# Mutational analysis of a minibinder against a Mesonia nitroreductase

Aromatic rings and charged side chains make different demands on a binding partner: the former favor burial, while the latter are costly to remove from water. At this site on a nitroreductase from Mesonia, the two lay side by side, and a 91-residue helical minibinder had to accommodate both. All structures and binding outcomes described here were computed, not measured.

Target sequence: MERTIKERRSIFPNQFTGEVIPDAKITELLELAHWAPSHRKTFPWRFHVIGGEAKIAFAEFMADTYKNTTPKFSEFKYHKLKEKVLNSSHIVIINMQPDPEKRVPEWEELAATAMAVQNLWLGATAKGLGGYWSSPSLIDKIPDYLRVADSERCLGLFYLGVPGEAELLRRERPELMNYVKWL

Starting binder sequence: NRLIDEAKFAIEAMIPFVDSGRLNPRTIRFMIELGQDMIARLRAEADELAKSGSDKDKKEAEEMRKLADELEAIVEFLKEQLGDHFEHSDD

Folding the sequences together gives this model.
Amino acid sequence: MERTIKERRSIFPNQFTGEVIPDAKITELLELAHWAPSHRKTFPWRFHVIGGEAKIAFAEFMADTYKNTTPKFSEFKYHKLKEKVLNSSHIVIINMQPDPEKRVPEWEELAATAMAVQNLWLGATAKGLGGYWSSPSLIDKIPDYLRVADSERCLGLFYLGVPGEAELLRRERPELMNYVKWL
Amino acid sequence: NRLIDEAKFAIEAMIPFVDSGRLNPRTIRFMIELGQDMIARLRAEADELAKSGSDKDKKEAEEMRKLADELEAIVEFLKEQLGDHFEHSDD
Repeated sequence: MERTIKERRSIFPNQFTGEVIPDAKITELLELAHWAPSHRKTFPWRFHVIGGEAKIAFAEFMADTYKNTTPKFSEFKYHKLKEKVLNSSHIVIINMQPDPEKRVPEWEELAATAMAVQNLWLGATAKGLGGYWSSPSLIDKIPDYLRVADSERCLGLFYLGVPGEAELLRRERPELMNYVKWL
Repeated sequence: NRLIDEAKFAIEAMIPFVDSGRLNPRTIRFMIELGQDMIARLRAEADELAKSGSDKDKKEAEEMRKLADELEAIVEFLKEQLGDHFEHSDD
């Protein structure tokens, strides 16, 4: 447990081997996400999984949406958006459906969804998988792409894959006690 | 224009490096610094050329700004490779 928590990190799609993760293993990770707590058990997370041939259309959508909405177009960024999708085994779209009865503040449902994604991420790390959570502004267009209800919000994309042997930057943590007060 | 040619050459050289996925962190930081320096030079020269009023100089200034924007996208990508995770960086 502790080792997995400390080993978990962002693994970017250009670091993936290109190996395809079996769908059954994706389901196992989503089961772990589903065990996250939610205040009043609203279960606010809505995962949409893109894999296989569906990645092609999604890559085009992401790049074309960027091209059509950006004030400052870059050919490099256009192609990198496609590559992020195509290099990933799967993309897990992280959506949130606020409680229709509004039994809890929306920030609690965001927190619950983030805990679900962290469970998925820890599970991926423990299985020798990796990825990262990206939230570009164009995610505002993803609900229309998915044809979901107007109330369902996109919080970003989890690019999921099999990490290669690439050199990874070791990140330092500030002193914990800077963020802790004993009363 | 030598600065335009230099910028185009730098972009072409950088792209295969960033595509490799085998990035040395020290090399990434070095490329970020070089890219930022070239962006600053391109934008400063473009601003000076825009004062001329010549159609040729205005077209060169526009080209320099486009190259600076392209380099900036590359630098942002490199920073993402170094950066702290759970960052929003491409807007």

Each mutant was made from the current lead, initially the starting design. Target residues are identified as such, and all others belong to the binder.

## 1. P25->M and E80->V

P25 in helix 2 rested against target E167 and L169, while E80 in helix 3 met target F12 and formed a salt bridge with target K84. With P25->M and E80->V, predicted affinity was neither appreciably raised nor lowered, and the lead stood. V80 kept only the contact with target F12, M25 grazed target L169 and R170, and L82 left target L169. The salt bridge appeared dispensable in this setting.

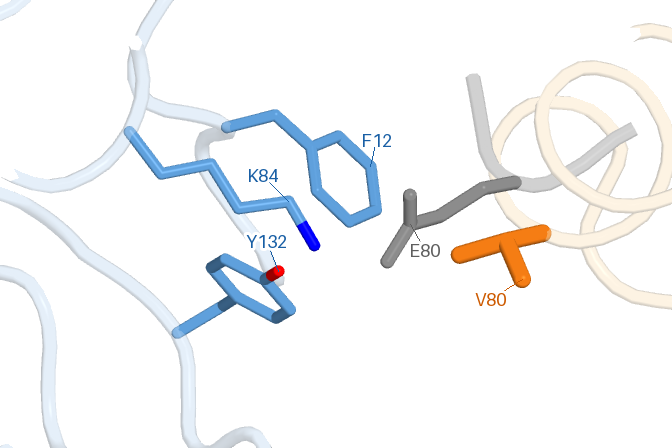
E80->V near target F12, K84 and Y132, with the old side chain in gray, the new one in orange and target residues in blue. Throughout, dashed lines are the polar contacts of just the one model drawn; only those that persist from model to model count as bonds in the text.

## 2. R29->L and H88->W

R29 in helix 2 brushed target L169, and loop residue H88 hydrogen-bonded to the backbone of target S135. Per the model, R29->L with H88->W probably did not alter affinity, and neither was kept. The binder shifted, W88 engaged target W133 and S135, and E87 reached target R8, S10 and R173. F86 lost its contact with target W133, so gains and losses may have cancelled.

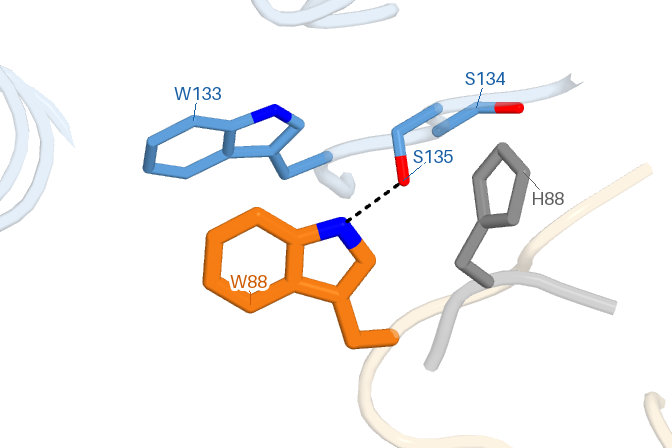
H88->W near target W133, S134 and S135, with the old binder superposed on the new pose.

## 3. V18->F and D69->E

V18 in helix 1 lay against target F76, and D69 in helix 3 against target K72. Together, V18->F and D69->E were expected to weaken the complex, and they were discarded. The mutant could not be placed reliably on the target. A bulky ring may have crowded target F76, but neither mutation could be blamed individually.

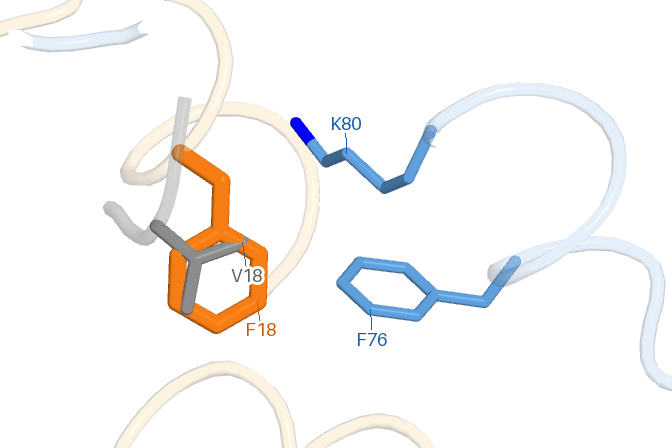
V18->F near target F76 and K80.

## 4. E87->S

Loop residue E87 had no persistent target partner. Relative to the current lead, E87->S left predicted affinity about the same and was not retained. Serine likewise found no partner, although E80 gained contact with target Y132. Position 87 seemed to contribute little in this pose.

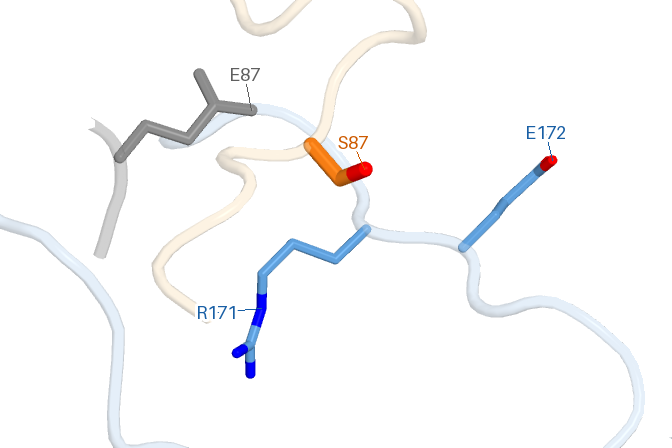
E87->S near target R171 and E172, with the old binder superposed on the new pose.

## 5. E72->G and E80->P

In helix 3, E72 formed a salt bridge with target K72, and E80 engaged target F12 and K84. According to the model, E72->G with E80->P probably lowered affinity, and the lead stood. No dependable binding geometry emerged. Since valine had been tolerated at position 80, disruption of the helix by proline, perhaps compounded by glycine, was more plausible than loss of that position's charge.

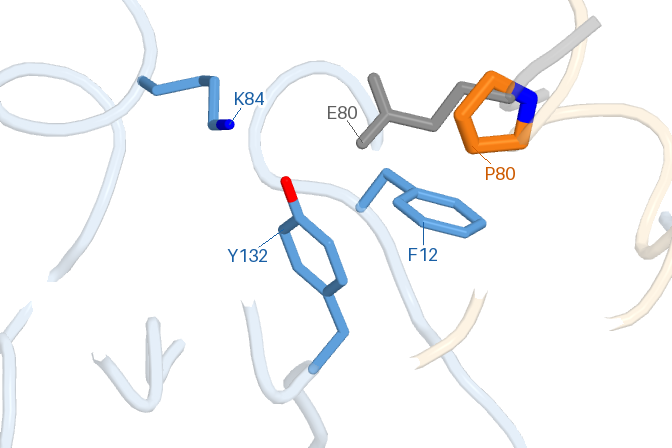
E80->P near target F12, K84 and Y132.

## 6. E72->D

E72->D shortened the helix 3 acid that paired with target K72. The mutation was expected to leave the strength of the complex essentially unchanged, and it was not kept. Aspartate made no lasting target contact, which suggested that this particular salt bridge was worth little.

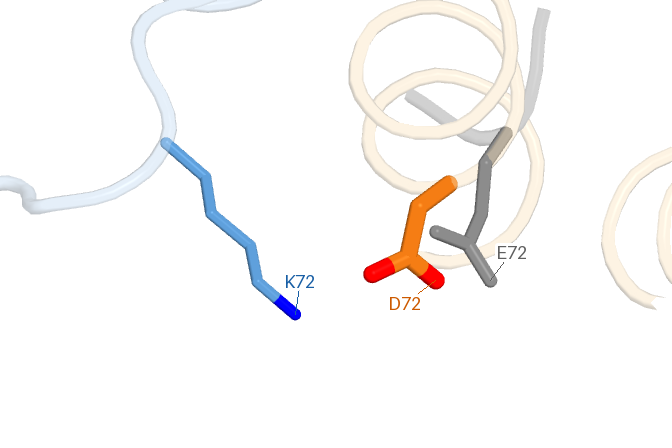
E72->D near target K72.

## 7. R43->E and A73->G

R43 in helix 2 held a positive charge near target K72, while A73 in helix 3 skimmed target S74, F76 and K77. With R43->E and A73->G, predicted affinity was raised, and this mutant became the current lead. E43 only brushed target K72, G73 kept alanine's faint contacts, and L82 left target L169. Relief of charge repulsion was the likeliest explanation, although a contribution from glycine could not be excluded.

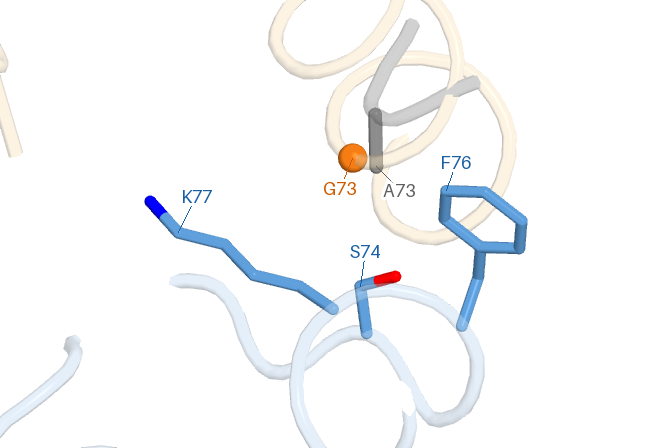
A73->G near target S74, F76 and K77.

## 8. P25->R and F86->I

In the current lead, P25 touched target L169, and loop residue F86 had no consistent partner. Per the model, P25->R with F86->I probably left affinity unaltered, and both were set aside. In a shifted pose, R25 still met target L169 and added a hydrogen bond to the backbone of target R170, while I86 remained unengaged. The new bond may merely have replaced one to water.

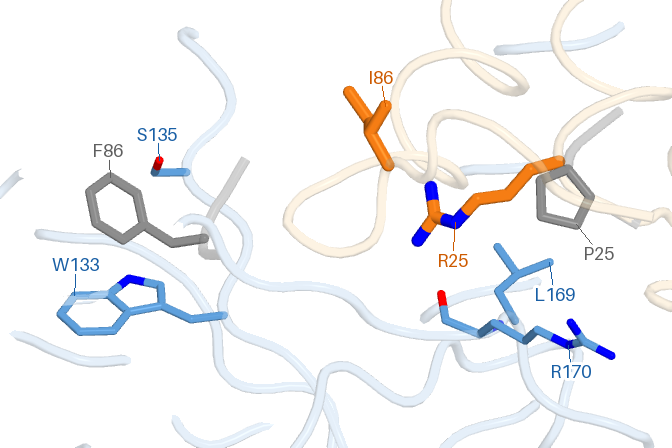
P25->R and F86->I with target W133, S135, L169 and R170.

## 9. D69->N

D69->N exchanged the helix 3 acid lying against target K72 for an amide of similar size. This was expected to strengthen the complex, and it was carried forward. N69 preserved the contact, and E43 now formed a salt bridge with target K72. Removing a competing negative charge plausibly freed the lysine to pair with E43.

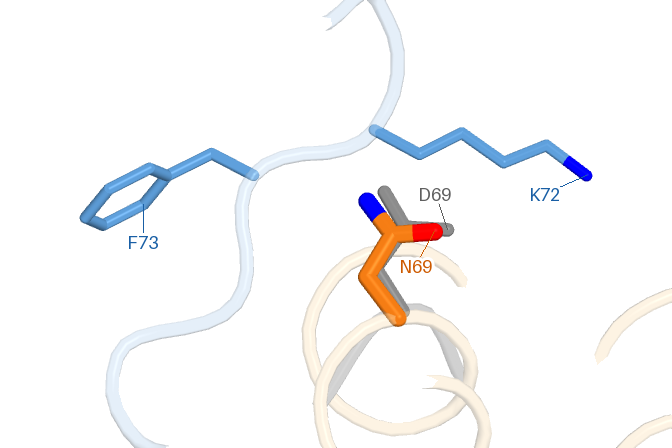
D69->N near target K72 and F73.

## 10. R22->A and E87->P

Loop residues R22 and E87 made glancing contact with target A166 and E172, respectively. With R22->A and E87->P, computed affinity fell below that of the current lead, and both were rejected. A22 had no stable partner, and P87 grazed target S135. These marginal contacts did not explain the loss.

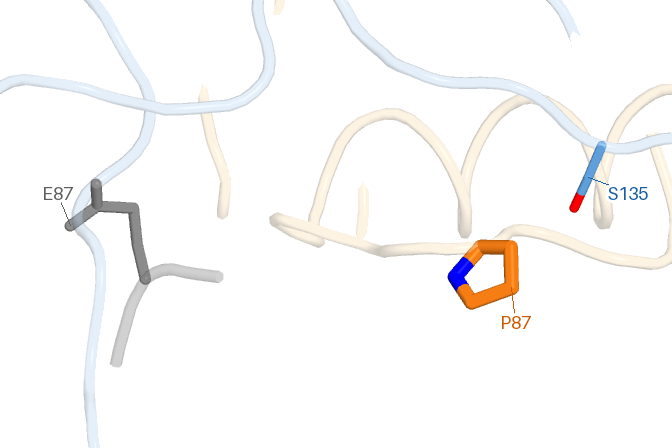
E87->P near target S135, with the old binder superposed on the new pose.

## 11. F77->E and D91->N

F77 in helix 3 lay against target F76 and K80, whereas the terminal D91 had no regular partner. According to the model, F77->E with D91->N probably boosted affinity, and both entered the current lead. E77 retained the ring's contacts and added a salt bridge to target K84, while the backbones of V18 and G21 gained hydrogen bonds to target N14 and Q15, respectively. N91 remained unengaged. Glutamate was therefore the likelier contributor, its methylene groups supplying packing and its carboxylate complementing the lysine.

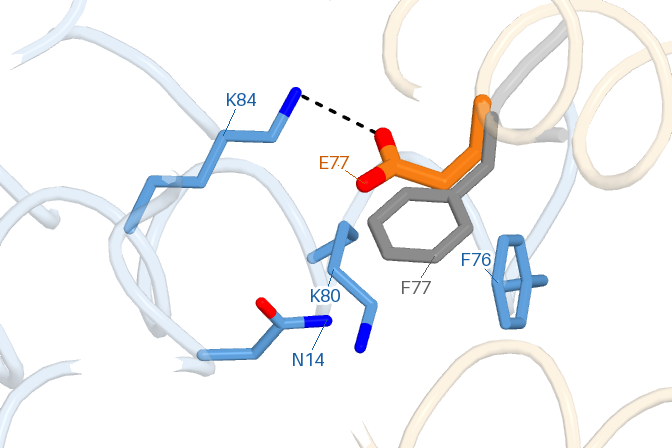
F77->E near target N14, F76, K80 and K84.

## 12. E77->Q and G83->Q

E77 touched target F76 and K80 and paired with target K84, while loop residue G83 skimmed target F12. E77->Q with G83->Q was expected to weaken the complex, and the lead stood. Q77 contacted target F12, F76 and K80 but lacked the salt bridge, and Q83 brushed target Y132. This pointed to the charge at position 77, although losing a flexible glycine may also have mattered.

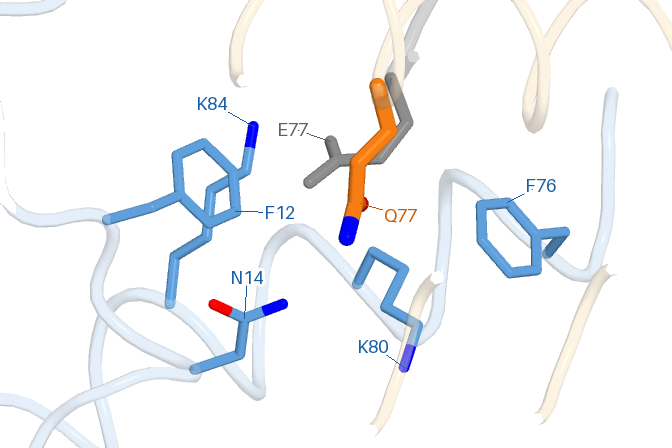
E77->Q near target F12, F76, K80 and K84.

## 13. H88->Q and S89->D

Neither H88 nor S89, in the C-terminal loop, held onto the target in the current lead. With H88->Q and S89->D, modelled affinity neither rose nor fell appreciably, and the pair was dropped. The replacements were equally detached, consistent with a tail that mostly faced solvent.

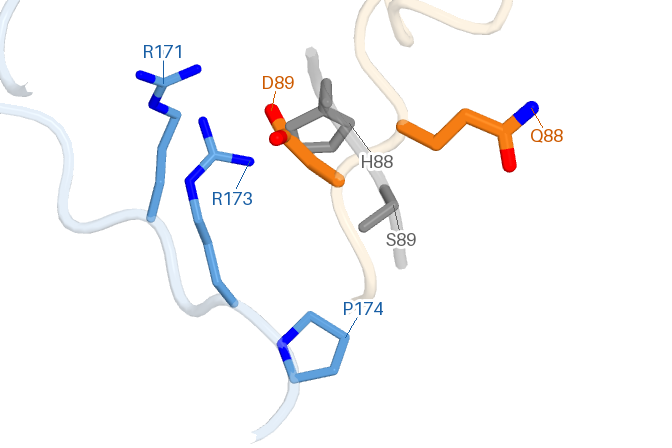
H88->Q and S89->D near target R171, R173 and P174.

## 14. E87->S

E87->S recurred in the current lead, where E87 again lacked a persistent partner. Per the model, it probably did not change affinity, and it was not kept. S87 made only fleeting contact with target W133 and S135, apparently too little to matter.

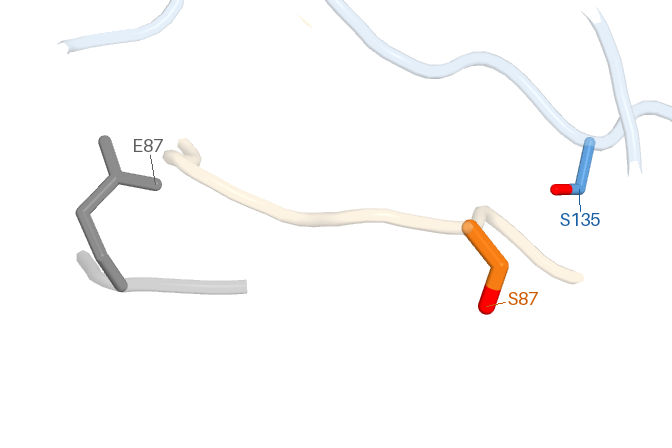
E87->S near target S135, with the old binder superposed on the new pose.

## 15. F30->A and S89->D

F30 in helix 2 and S89 in the tail had no sustained target contacts. F30->A with S89->D was expected to leave the complex about as stable as before, and the lead stood. Neither replacement engaged the target, suggesting that both positions lay outside the working interface.

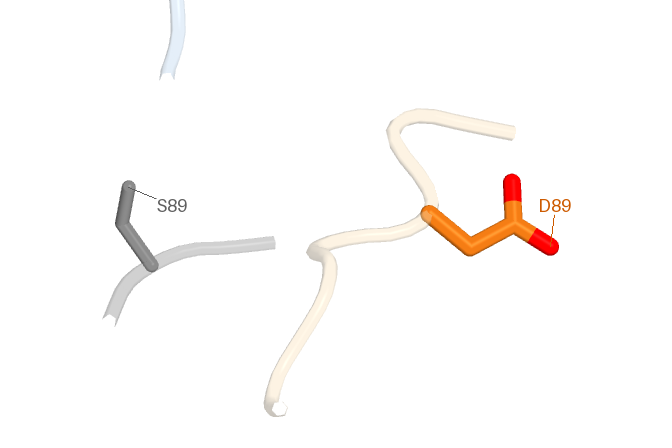
S89->D, with the old binder superposed on the new pose and no target residue close enough to draw.

## 16. E70->M and E77->L

E70 in helix 3 lay against target S74 and E75, hydrogen-bonding to that serine and to the backbone of target E75 and F76. E77 touched target F76 and K80 and bridged to target K84. With E70->M and E77->L, predicted affinity was greatly lowered, and both were rejected.

M70 merely rested on target F76, and L77 on target F76, K77 and K80. The binder shifted, bringing N69, E72 and E76 against target F73, K72 and K77, respectively, while V18 and G21 lost their backbone hydrogen bonds. Hydrophobic contact apparently could not replace a salt bridge and a carboxylate capping the start of a target helix, although the two losses were not separated.

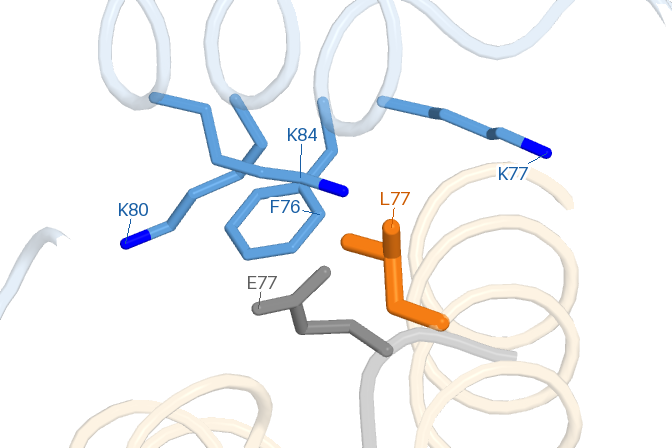
E77->L near target F76, K77, K80 and K84.

## 17. E80->Q and N91->I

E80 now paired with target K84 and hydrogen-bonded to target Y132 and S134, while N91 had no fixed partner. According to the model, E80->Q with N91->I probably lowered affinity, and neither was kept. Q80 touched target F12 and hydrogen-bonded to target K84 and Y132, but lost the salt bridge and the bond to target S134. I91 stayed unengaged. Given the earlier tolerance of valine, the carboxylate may have become valuable only once its wider polar network had formed.

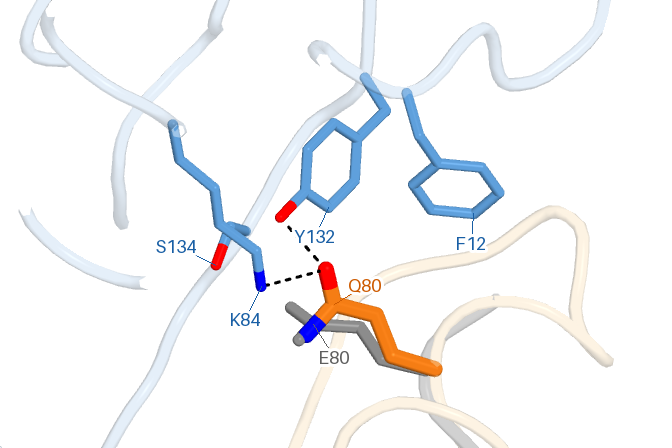
E80->Q near target F12, K84, Y132 and S134.

## 18. D19->N

D19 in helix 1 formed a salt bridge with target K80 but also sat near the acidic target E83. D19->N was expected to leave the strength of the complex much the same, and it was not adopted. N19 hydrogen-bonded to target K80, while D84 lost a hydrogen bond to target S10. Reduced repulsion may have offset the reduced attraction.

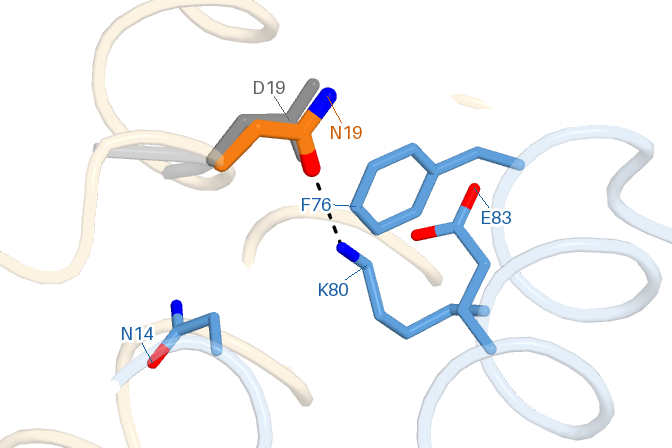
D19->N near target N14, F76, K80 and E83.

## The final design and the preferences of the site

The best design was mutant 11, which carried R43->E, D69->N, A73->G, F77->E and D91->N. It was predicted to bind far better than the starting design, and its interface was modelled with confidence.

Final binder sequence: NRLIDEAKFAIEAMIPFVDSGRLNPRTIRFMIELGQDMIARLEAEADELAKSGSDKDKKEAEEMRKLANELEGIVEELKEQLGDHFEHSDN

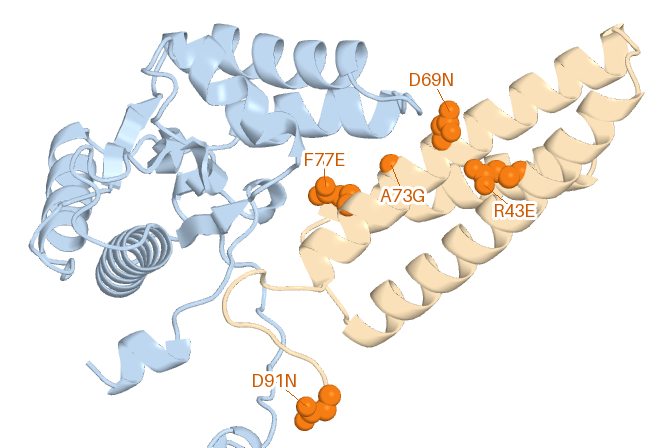
The final complex, with the target in pale blue, the binder in pale orange and side chains that differ from the start as orange spheres.

The predictions favored an interface carried by well-placed glutamates on helix 3: E70 against target S74 and the adjoining backbone, E77 reaching across target F76 and K80 to target K84, and E80 linking target K84, Y132 and S134. Near target K72, they favored an acid at position 43 with a neutral amide at 69. Apart from the amide, these preferences were inferred from paired mutations. In the final model, nonpolar side chains supplied further packing, with I15 and I74 on target F76, P25 on target L169 and F86 on target W133.

The predictions tolerated the single changes at positions 19 and 72 and most changes in the tail. They disfavored mutants that combined hydrophobic residues at 70 and 77, replaced the final acids at 77 or 80 with glutamine, introduced proline at 80 or 87, or enlarged residues 18 and 69 together.